Side-chain recognition between a nanobody and a Burkholderiales response regulator

The target was a response regulator from Burkholderiales, possibly a single domain of it: MTALMPTVLLFEPHFVLRRTVAAAARQLGIAEVHEAATLHAADKLARLQRYDLVIIALDGAAVADIDAFAKRCNASRVIGLQAPGSSVHCAAVSDTLHKPLKVKSLLGYLKARHVAVMSDSAEAGPG

The starting binder was a 113-residue nanobody: QVQLVESGGGLVQPGRSLRLSCAASGYSSDYFVEAWYRQAPGKQRELVASIFPSGRTKYADSVKGRFTISRDNGKNTVYLQMNSLKPEDTAVYYCNVITDDYWGQGTQVTVSS

This is the structural model for those sequences.
Amino acid sequence: MTALMPTVLLFEPHFVLRRTVAAAARQLGIAEVHEAATLHAADKLARLQRYDLVIIALDGAAVADIDAFAKRCNASRVIGLQAPGSSVHCAAVSDTLHKPLKVKSLLGYLKARHVAVMSDSAEAGPG
Amino acid sequence: QVQLVESGGGLVQPGRSLRLSCAASGYSSDYFVEAWYRQAPGKQRELVASIFPSGRTKYADSVKGRFTISRDNGKNTVYLQMNSLKPEDTAVYYCNVITDDYWGQGTQVTVSS
């Protein structure tokens, strides 16, 4: 693990979906992924450290609970995962990806957000 | 599936030390954030220490400088070294994989004259 690797909090109750992308991201060295199966776990982790990216399965809990968590988690960026055929709206989540989360999609997203963060003498990008 | 077994609790005098162990089976512990929690009588369970996949650690303010969490990847075991124990440390101690998927059964630590 390198000191420059971005930190990602992944809230996804579905074991296989969560573990597959987290394991691939670790194997490829693109992010340090911390896994949460419940919003309670996600909240515990977000209180322990600030994350570069928080990814929230939008079908993983009640929308009101997800919205409250996203507002308080104080991450650099918060994105949602939409289940197939779902269009859950969460005001505190400004961008979404579709399940299953693919590691290449994550990598492309992190590279774009890394460049924006590295220009921190200017205002950070949205959301 | 995954099982966590705590050991190492007991009755000790103030100022003494104990080392708790949490042996994991059914997964590799170096992929998860793992933690020790404790619950004193009549109180809510509280986080004591956590260890991240990177090896980074975090501690509750009440135990900083006295307790050390560590992991032995070869034994798939997480430890809590507890030094300079105080009566306030009396509790049942639980290990947990913070995903909230897995908990141990708990081990009693009693610090008393």
């Amino acid at each position: 693990m390198t000191a420059l690797m971005p930190t990602v909090l992944l809230f996804e109750p579905h074991f296989v979906l969560r573990r597959t992308v987290a394991a691939a991201a670790r194997q490829l060295g693109i992010a340090e992924v911390h896994e949460a199966a419940t919003l309670h776990a996600a909240d515990k982790l977000a209180r322990l450290q600030r994350y570069d990216l928080v990814i929230i399965a939008l079908d993983g809990a009640a929308v009101a609970d997800i919205d409250a968590f996203a507002k308080r988690c104080n991450a650099s960026r918060v994105i949602g995962l939409q289940a197939p055929g779902s269009s859950v709206h969460c005001a505190a989540v400004s961008d979404t990806l579709h399940k299953p989360l693919k590691v290449k999609s994550l990598l492309g997203y992190l590279k774009a957000r890394h460049v924006a963060v590295m220009s921190d003498s200017a205002e950070a990008g949205p959301g | 599936q995954v099982q966590l077994v705590e050991s190492g609790g007991g009755l000790v005098q103030p100022g003494r030390s104990l080392r708790l162990s949490c042996a994991a089976s059914g997964y590799s512990s170096d992929y998860f954030v793992e933690a020790w929690y404790r619950q004193a009588p009549g109180k809510q369970r509280e986080l004591v220490a956590s260890i991240f996949p990177s090896g980074r650690t975090k501690y509750a303010d009440s135990v900083k400088g006295r307790f050390t969490i560590s992991r032995d990847n070869g034994k798939n075991t997480v430890y809590l070294q507890m030094n300079s124990l105080k009566p306030e440390d009396t509790a049942v101690y639980y290990c947990n994989v913070i995903t909230d998927d897995y908990w141990g059964q708990g081990t009693q630590v009693t610090v008393s004259s």

The site ran along a target strand from Glu32 to Ala36 and into the loop at Ala37. Helices flanked it, presenting Arg19 and Arg26 in one patch and Lys44, Leu45 and Leu48 in another. Residues are numbered sequentially along each chain, not by an antibody convention. No affinities were measured, and all structures and outcomes were computed predictions.

The first mutant had phenylalanine in place of Tyr31 and valine in place of Ile98, and the predicted call was far worse. In the starting binder, Tyr31 of CDR1 lay against target Arg26 and made a backbone hydrogen bond to it, while Ile98 of CDR3 met target Lys44 and Leu45. The mutant could not be placed reliably, so its contacts offered no explanation, and the starting design was kept.

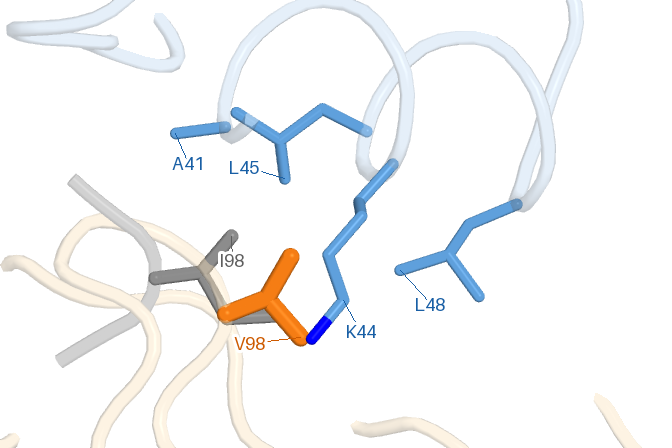
Valine (orange) in place of binder Ile98 (gray), with target Ala41, Lys44, Leu45 and Leu48 in blue. Dashes in these pictures mark polar contacts in a single prediction; the text follows the consensus of the predictions, so the two can differ.

Histidine in place of Tyr31, with valine in place of Thr99, was predicted to enhance affinity. The histidine stayed against target Arg26 and hydrogen-bonded to Arg19. Valine, which has a methyl where threonine has a hydroxyl, kept the backbone hydrogen bond with target Ala37 and extended its packing from Glu35 to Ala36. Either gain could have been responsible, and both mutations were carried forward.

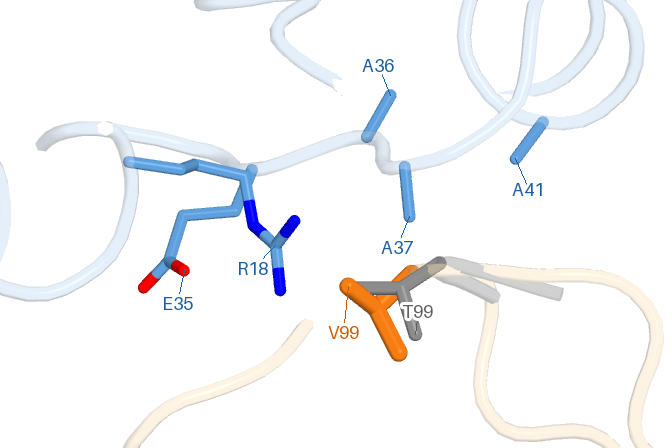
Valine in place of binder Thr99, with target Glu35, Ala36 and Ala37.

With phenylalanine in place of His31 and valine in place of Ile98, the binder was expected to bind less strongly than the best design so far. Phenylalanine still rested on target Arg26 but could not hydrogen-bond to Arg19. Valine, a carbon shorter than isoleucine, reached target Ala41 and Leu45 but no longer Lys44. Both losses were plausible causes, and the mutant was dropped.

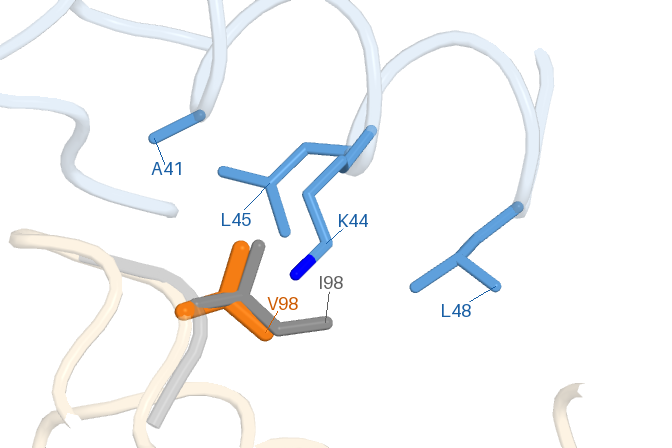
Valine in place of binder Ile98, with target Ala41, Lys44, Leu45 and Leu48.

Given arginine in place of Phe32 and aspartate in place of Pro53, predicted binding dropped steeply. The phenylalanine had lain against target Arg19 and Glu35, and the proline, in CDR2, against His34. No dependable complex emerged. Charged groups are costly to strip of water, and the new arginine might also have repelled target Arg19.

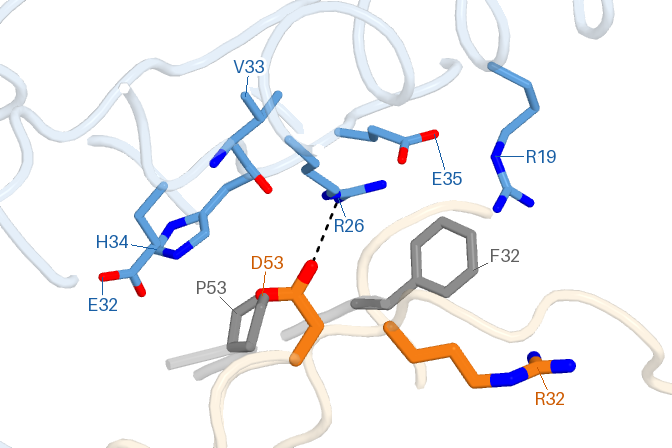
Arginine and aspartate in place of binder Phe32 and Pro53, with target Arg19, His34 and Glu35.

For methionine in place of Phe52 and asparagine in place of Ser54, the computed verdict was worse. Methionine kept the ring's contacts with target His34 and Leu48 but lost Gln49. Asparagine hydrogen-bonded to target Glu32, which serine had only grazed, and binder Ser50 and Lys58 settled against target Leu48. These additions may have been too little to offset losing a rigid aromatic face.

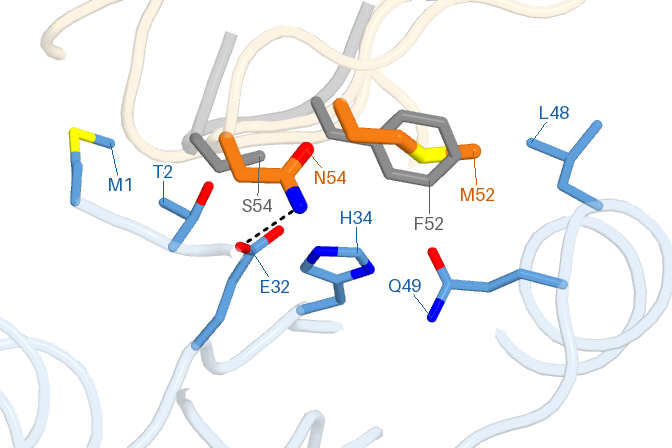
Methionine and asparagine in place of binder Phe52 and Ser54, with target Glu32, His34, Leu48 and Gln49.

Threonine in place of Ser54, with glutamine in place of Arg56, was modelled as affinity-reducing. Threonine made fuller contact with target Glu32 than serine had. The arginine, however, had hydrogen-bonded to target Gln49, and the shorter, neutral glutamine found no lasting partner, which seemed the likelier cause.

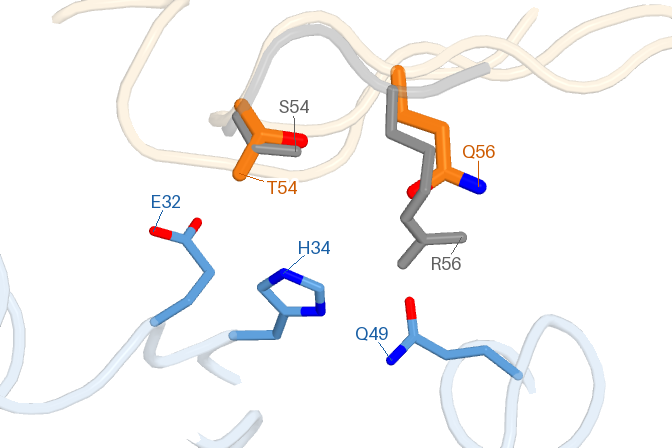
Threonine and glutamine in place of binder Ser54 and Arg56, with target Glu32, His34 and Gln49.

With methionine in place of Phe52, arginine in place of Ser54 and threonine in place of Asp101, the binder was predicted to bind far less strongly. The arginine lay against target Met5 and Glu32, and threonine met target His40 as aspartate had. Methionine only skimmed target Glu32, His34 and Gln49, where the ring had packed against His34, Leu48 and Gln49. That loosening probably contributed, although the mutations could not be judged separately.

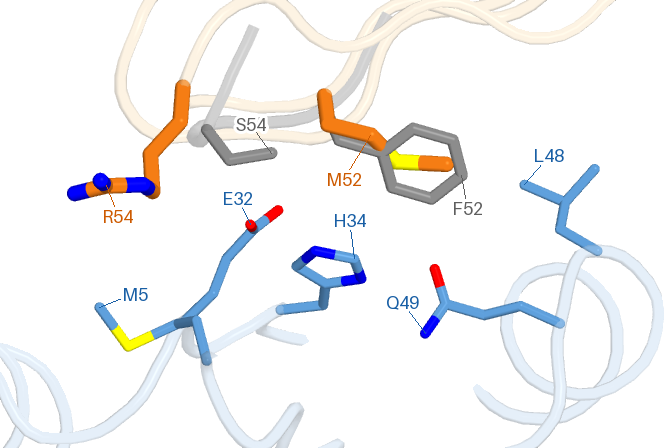
Methionine and arginine in place of binder Phe52 and Ser54, with target Met5, Glu32, His34 and Gln49.

Given tyrosine in place of Phe52 and serine in place of Asn96, computed binding fell. The new ring kept target His34 but lost Leu48 and Gln49, so even an added hydroxyl may have been awkward here. Asparagine had hydrogen-bonded to target Lys44, which the shorter serine scarcely reached, offering another possible cause.

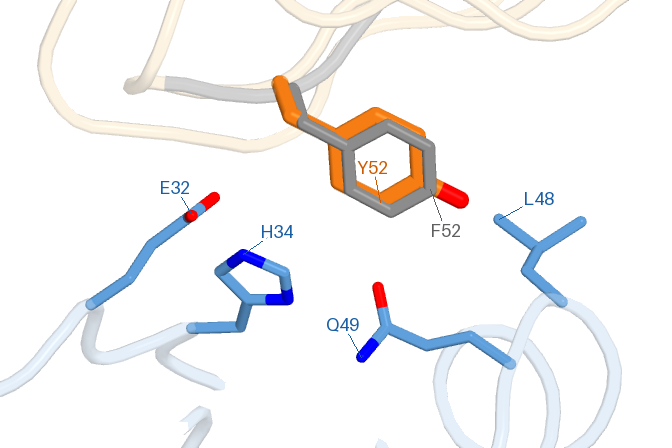
Tyrosine in place of binder Phe52, with target His34, Leu48 and Gln49.

Tyrosine in place of Arg56, with alanine in place of Val99, drew a prediction of worse binding. Tyrosine gave up the hydrogen bond to target Gln49 and made no stable contact of its own. Alanine preserved the backbone bond with target Ala37 and the contact with Glu35 but lost Ala36, presumably for want of valine's branches.

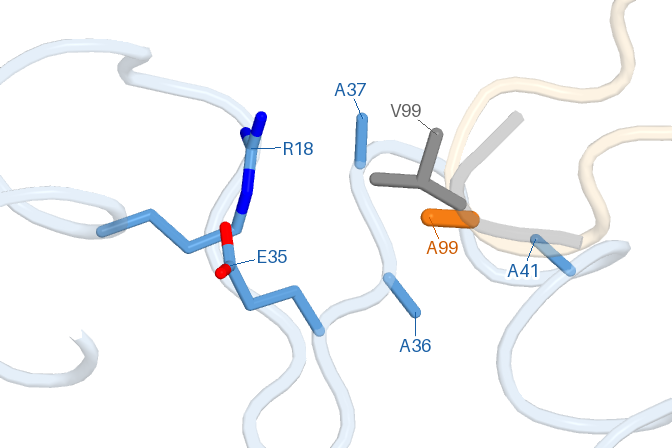
Alanine in place of binder Val99, with target Glu35, Ala36 and Ala37.

Leucine in place of Phe52, with glutamate in place of Asp101, was computed to be strongly affinity-reducing. The ring had covered target His34, Leu48 and Gln49, and the aspartate had touched His40. Both mutations preserved chemical class, yet the mutant had no well-defined binding position, suggesting that shape or length mattered at one site or both.

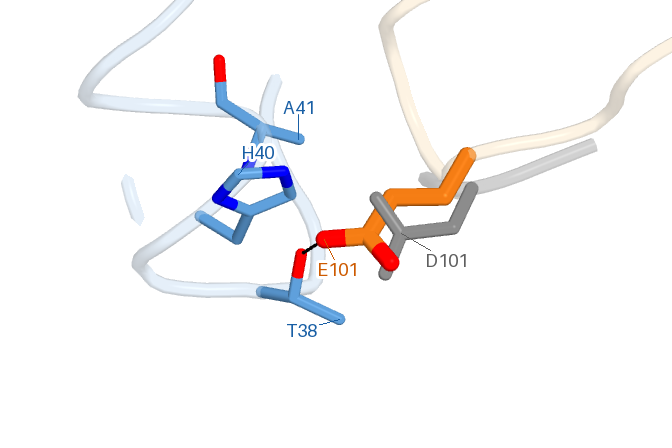
Glutamate in place of binder Asp101, with target Thr38, His40 and Ala41.

With lysine in place of both Val33 and Phe52, the binder was expected to bind much less strongly. The old side chains had shared target His34, with valine also on Leu45 and phenylalanine on Leu48 and Gln49. The mutant's placement was uncertain, but long, charged side chains probably suited this largely nonpolar patch poorly. The second mutant remained the best design so far.

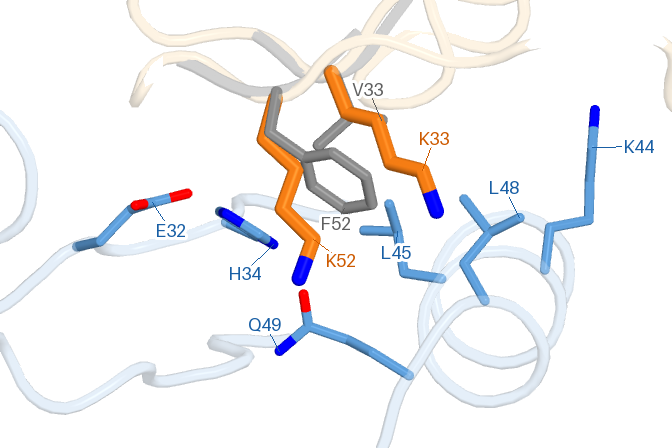
Lysines in place of binder Val33 and Phe52, overlaid on the earlier design's pose, with target His34, Leu45 and Leu48.

Given threonine in place of Ser28 and tyrosine in place of Phe32, predicted binding rose. Position 28 made no persistent contact before or after, and tyrosine met target Arg19 and Glu35 just as phenylalanine had. The differences lay elsewhere. Binder Asp30 gained a salt bridge and a backbone hydrogen bond to target Arg26, while binder His31 left that arginine and binder Ile98 left target Lys44. CDR1 may have settled differently, though the mutated residues' own contacts did not explain the gain. Both mutations were kept.

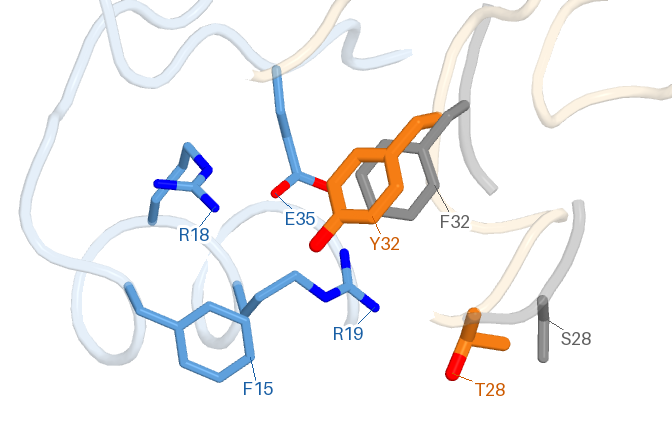
Threonine and tyrosine in place of binder Ser28 and Phe32, with target Phe15, Arg18, Arg19 and Glu35.

For leucine in place of Arg56 and serine in place of Asp100, the predicted call was worse. The arginine by now formed a salt bridge with target Glu32, whereas leucine held on to nothing. Position 100 merely brushed the target in either form. Binder Phe52 and Ile98 regained target Gln49 and Lys44, respectively, and binder His31 lost its packing on target Arg19. The missing salt bridge was the simplest explanation.

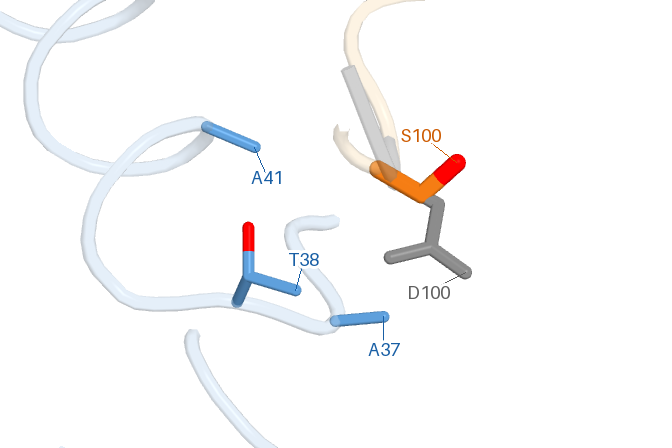
Serine in place of binder Asp100, with target Ala37, Thr38 and Ala41.

Isoleucine in place of Val33, methionine in place of Ile98 and isoleucine in place of Val99 were together modelled as sharply affinity-reducing. Binder Val33 and Ile98 had converged on target Leu45, and binder Val99 had run along target Glu35 to Ala37. No trustworthy arrangement was found for the mutant. All the replacements were nonpolar but longer, so they may have crowded an already close fit.

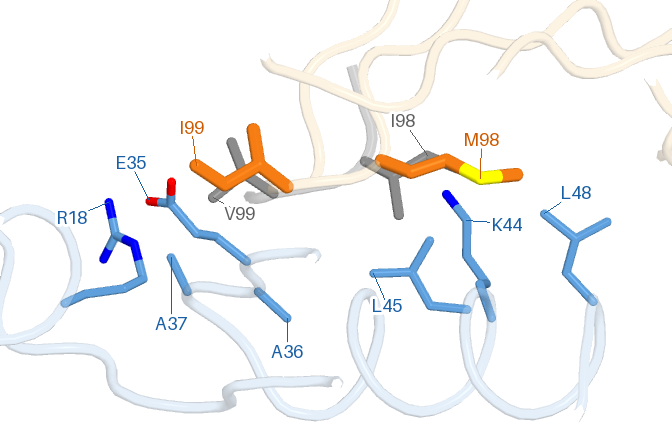
Methionine and isoleucine in place of binder Ile98 and Val99, with target Glu35, Ala36, Ala37 and Leu45.

With serine in place of Asp30, tyrosine in place of His31 and glutamate in place of Asp100, the binder was predicted to bind more strongly than the best design so far. Serine gave up the aspartate's bonds to target Arg26, and tyrosine lay against Arg19 without the histidine's hydrogen bond. Glutamate packed against target Ala37, which aspartate had hardly reached, and binder Ser54 gained packing on target Glu32. With polar bonds lost, the contacts did not readily explain the improvement. All three mutations were retained.

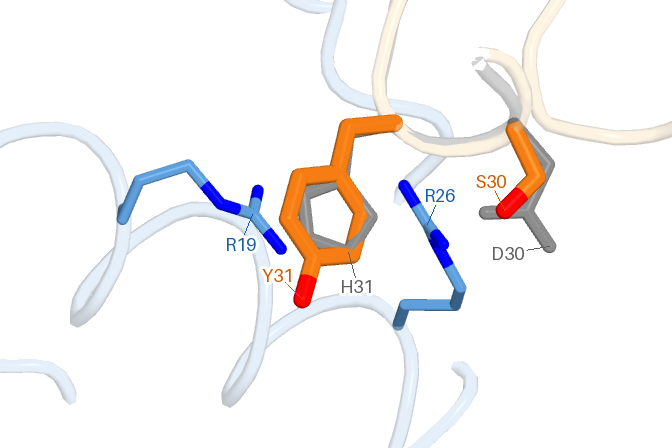
Serine and tyrosine in place of binder Asp30 and His31, with target Arg19 and Arg26.

Given methionine in place of Tyr32 and leucine in place of Asp101, predicted binding fell a long way. The tyrosine had spanned target Arg19 and Glu35, and the aspartate by this stage made a hydrogen bond to target His40 and a salt bridge to Lys44. The mutant could not be positioned with confidence. Leucine can form neither bond, and losing the ring may have added to the cost.

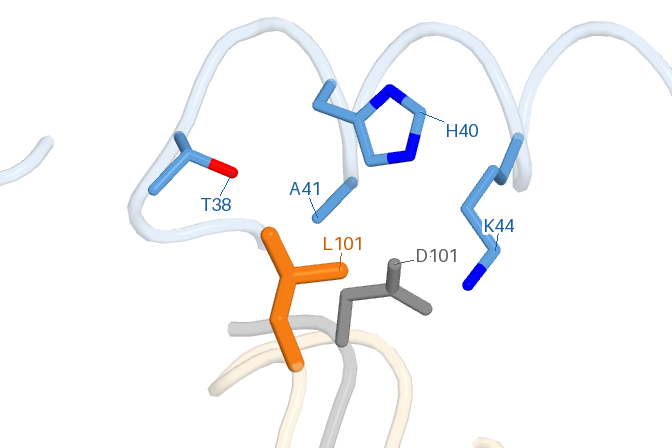
Leucine in place of binder Asp101, with target His40 and Lys44.

The best design overall was the fifteenth mutant, which had a confidently modelled interface and was predicted to bind far better than the start. It carried Thr28, Ser30, Tyr32, Val99 and Glu100, with position 31 returned to tyrosine.

Its sequence was: QVQLVESGGGLVQPGRSLRLSCAASGYTSSYYVEAWYRQAPGKQRELVASIFPSGRTKYADSVKGRFTISRDNGKNTVYLQMNSLKPEDTAVYYCNVIVEDYWGQGTQVTVSS

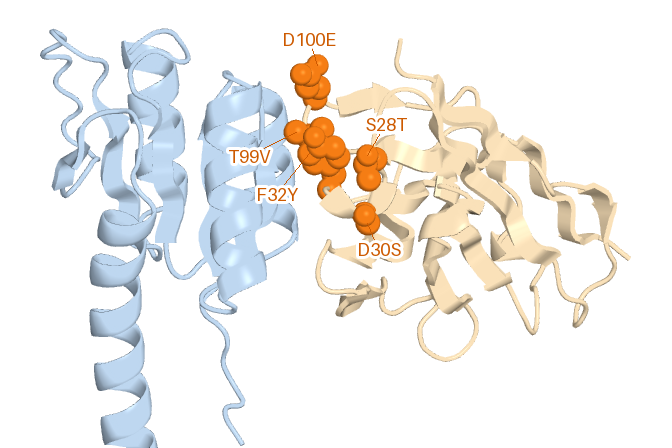
The final complex, with the target pale blue, the binder pale orange and side chains that differ from the start as orange spheres.

For this target, the predictions favored a close-fitting nonpolar center, with binder Val33, Phe52, Pro53 and Ile98 over the surface formed by target His34, Ala41 and Leu45. Binder Val99 lay along the target strand, its backbone bonded to target Ala37, and framework residues Tyr37 and Leu47 met target Lys44 and Leu48. Aromatic rings were favored at binder positions 31 and 32, against target Arg19. Around these, the preferred side chains were polar and complementary: binder Ser54 and Arg56 toward target Glu32, with the arginine also reaching Gln49, and binder Asn96 and Asp101 toward target Lys44, with the aspartate also reaching His40.

The predictions went against every mutant that replaced binder Phe52, Arg56, Ile98 or Asp101, put charge into the central packing, or made Val99 smaller or larger. Because mutations always came in groups, these preferences rested on combinations, and no single side chain's share was established.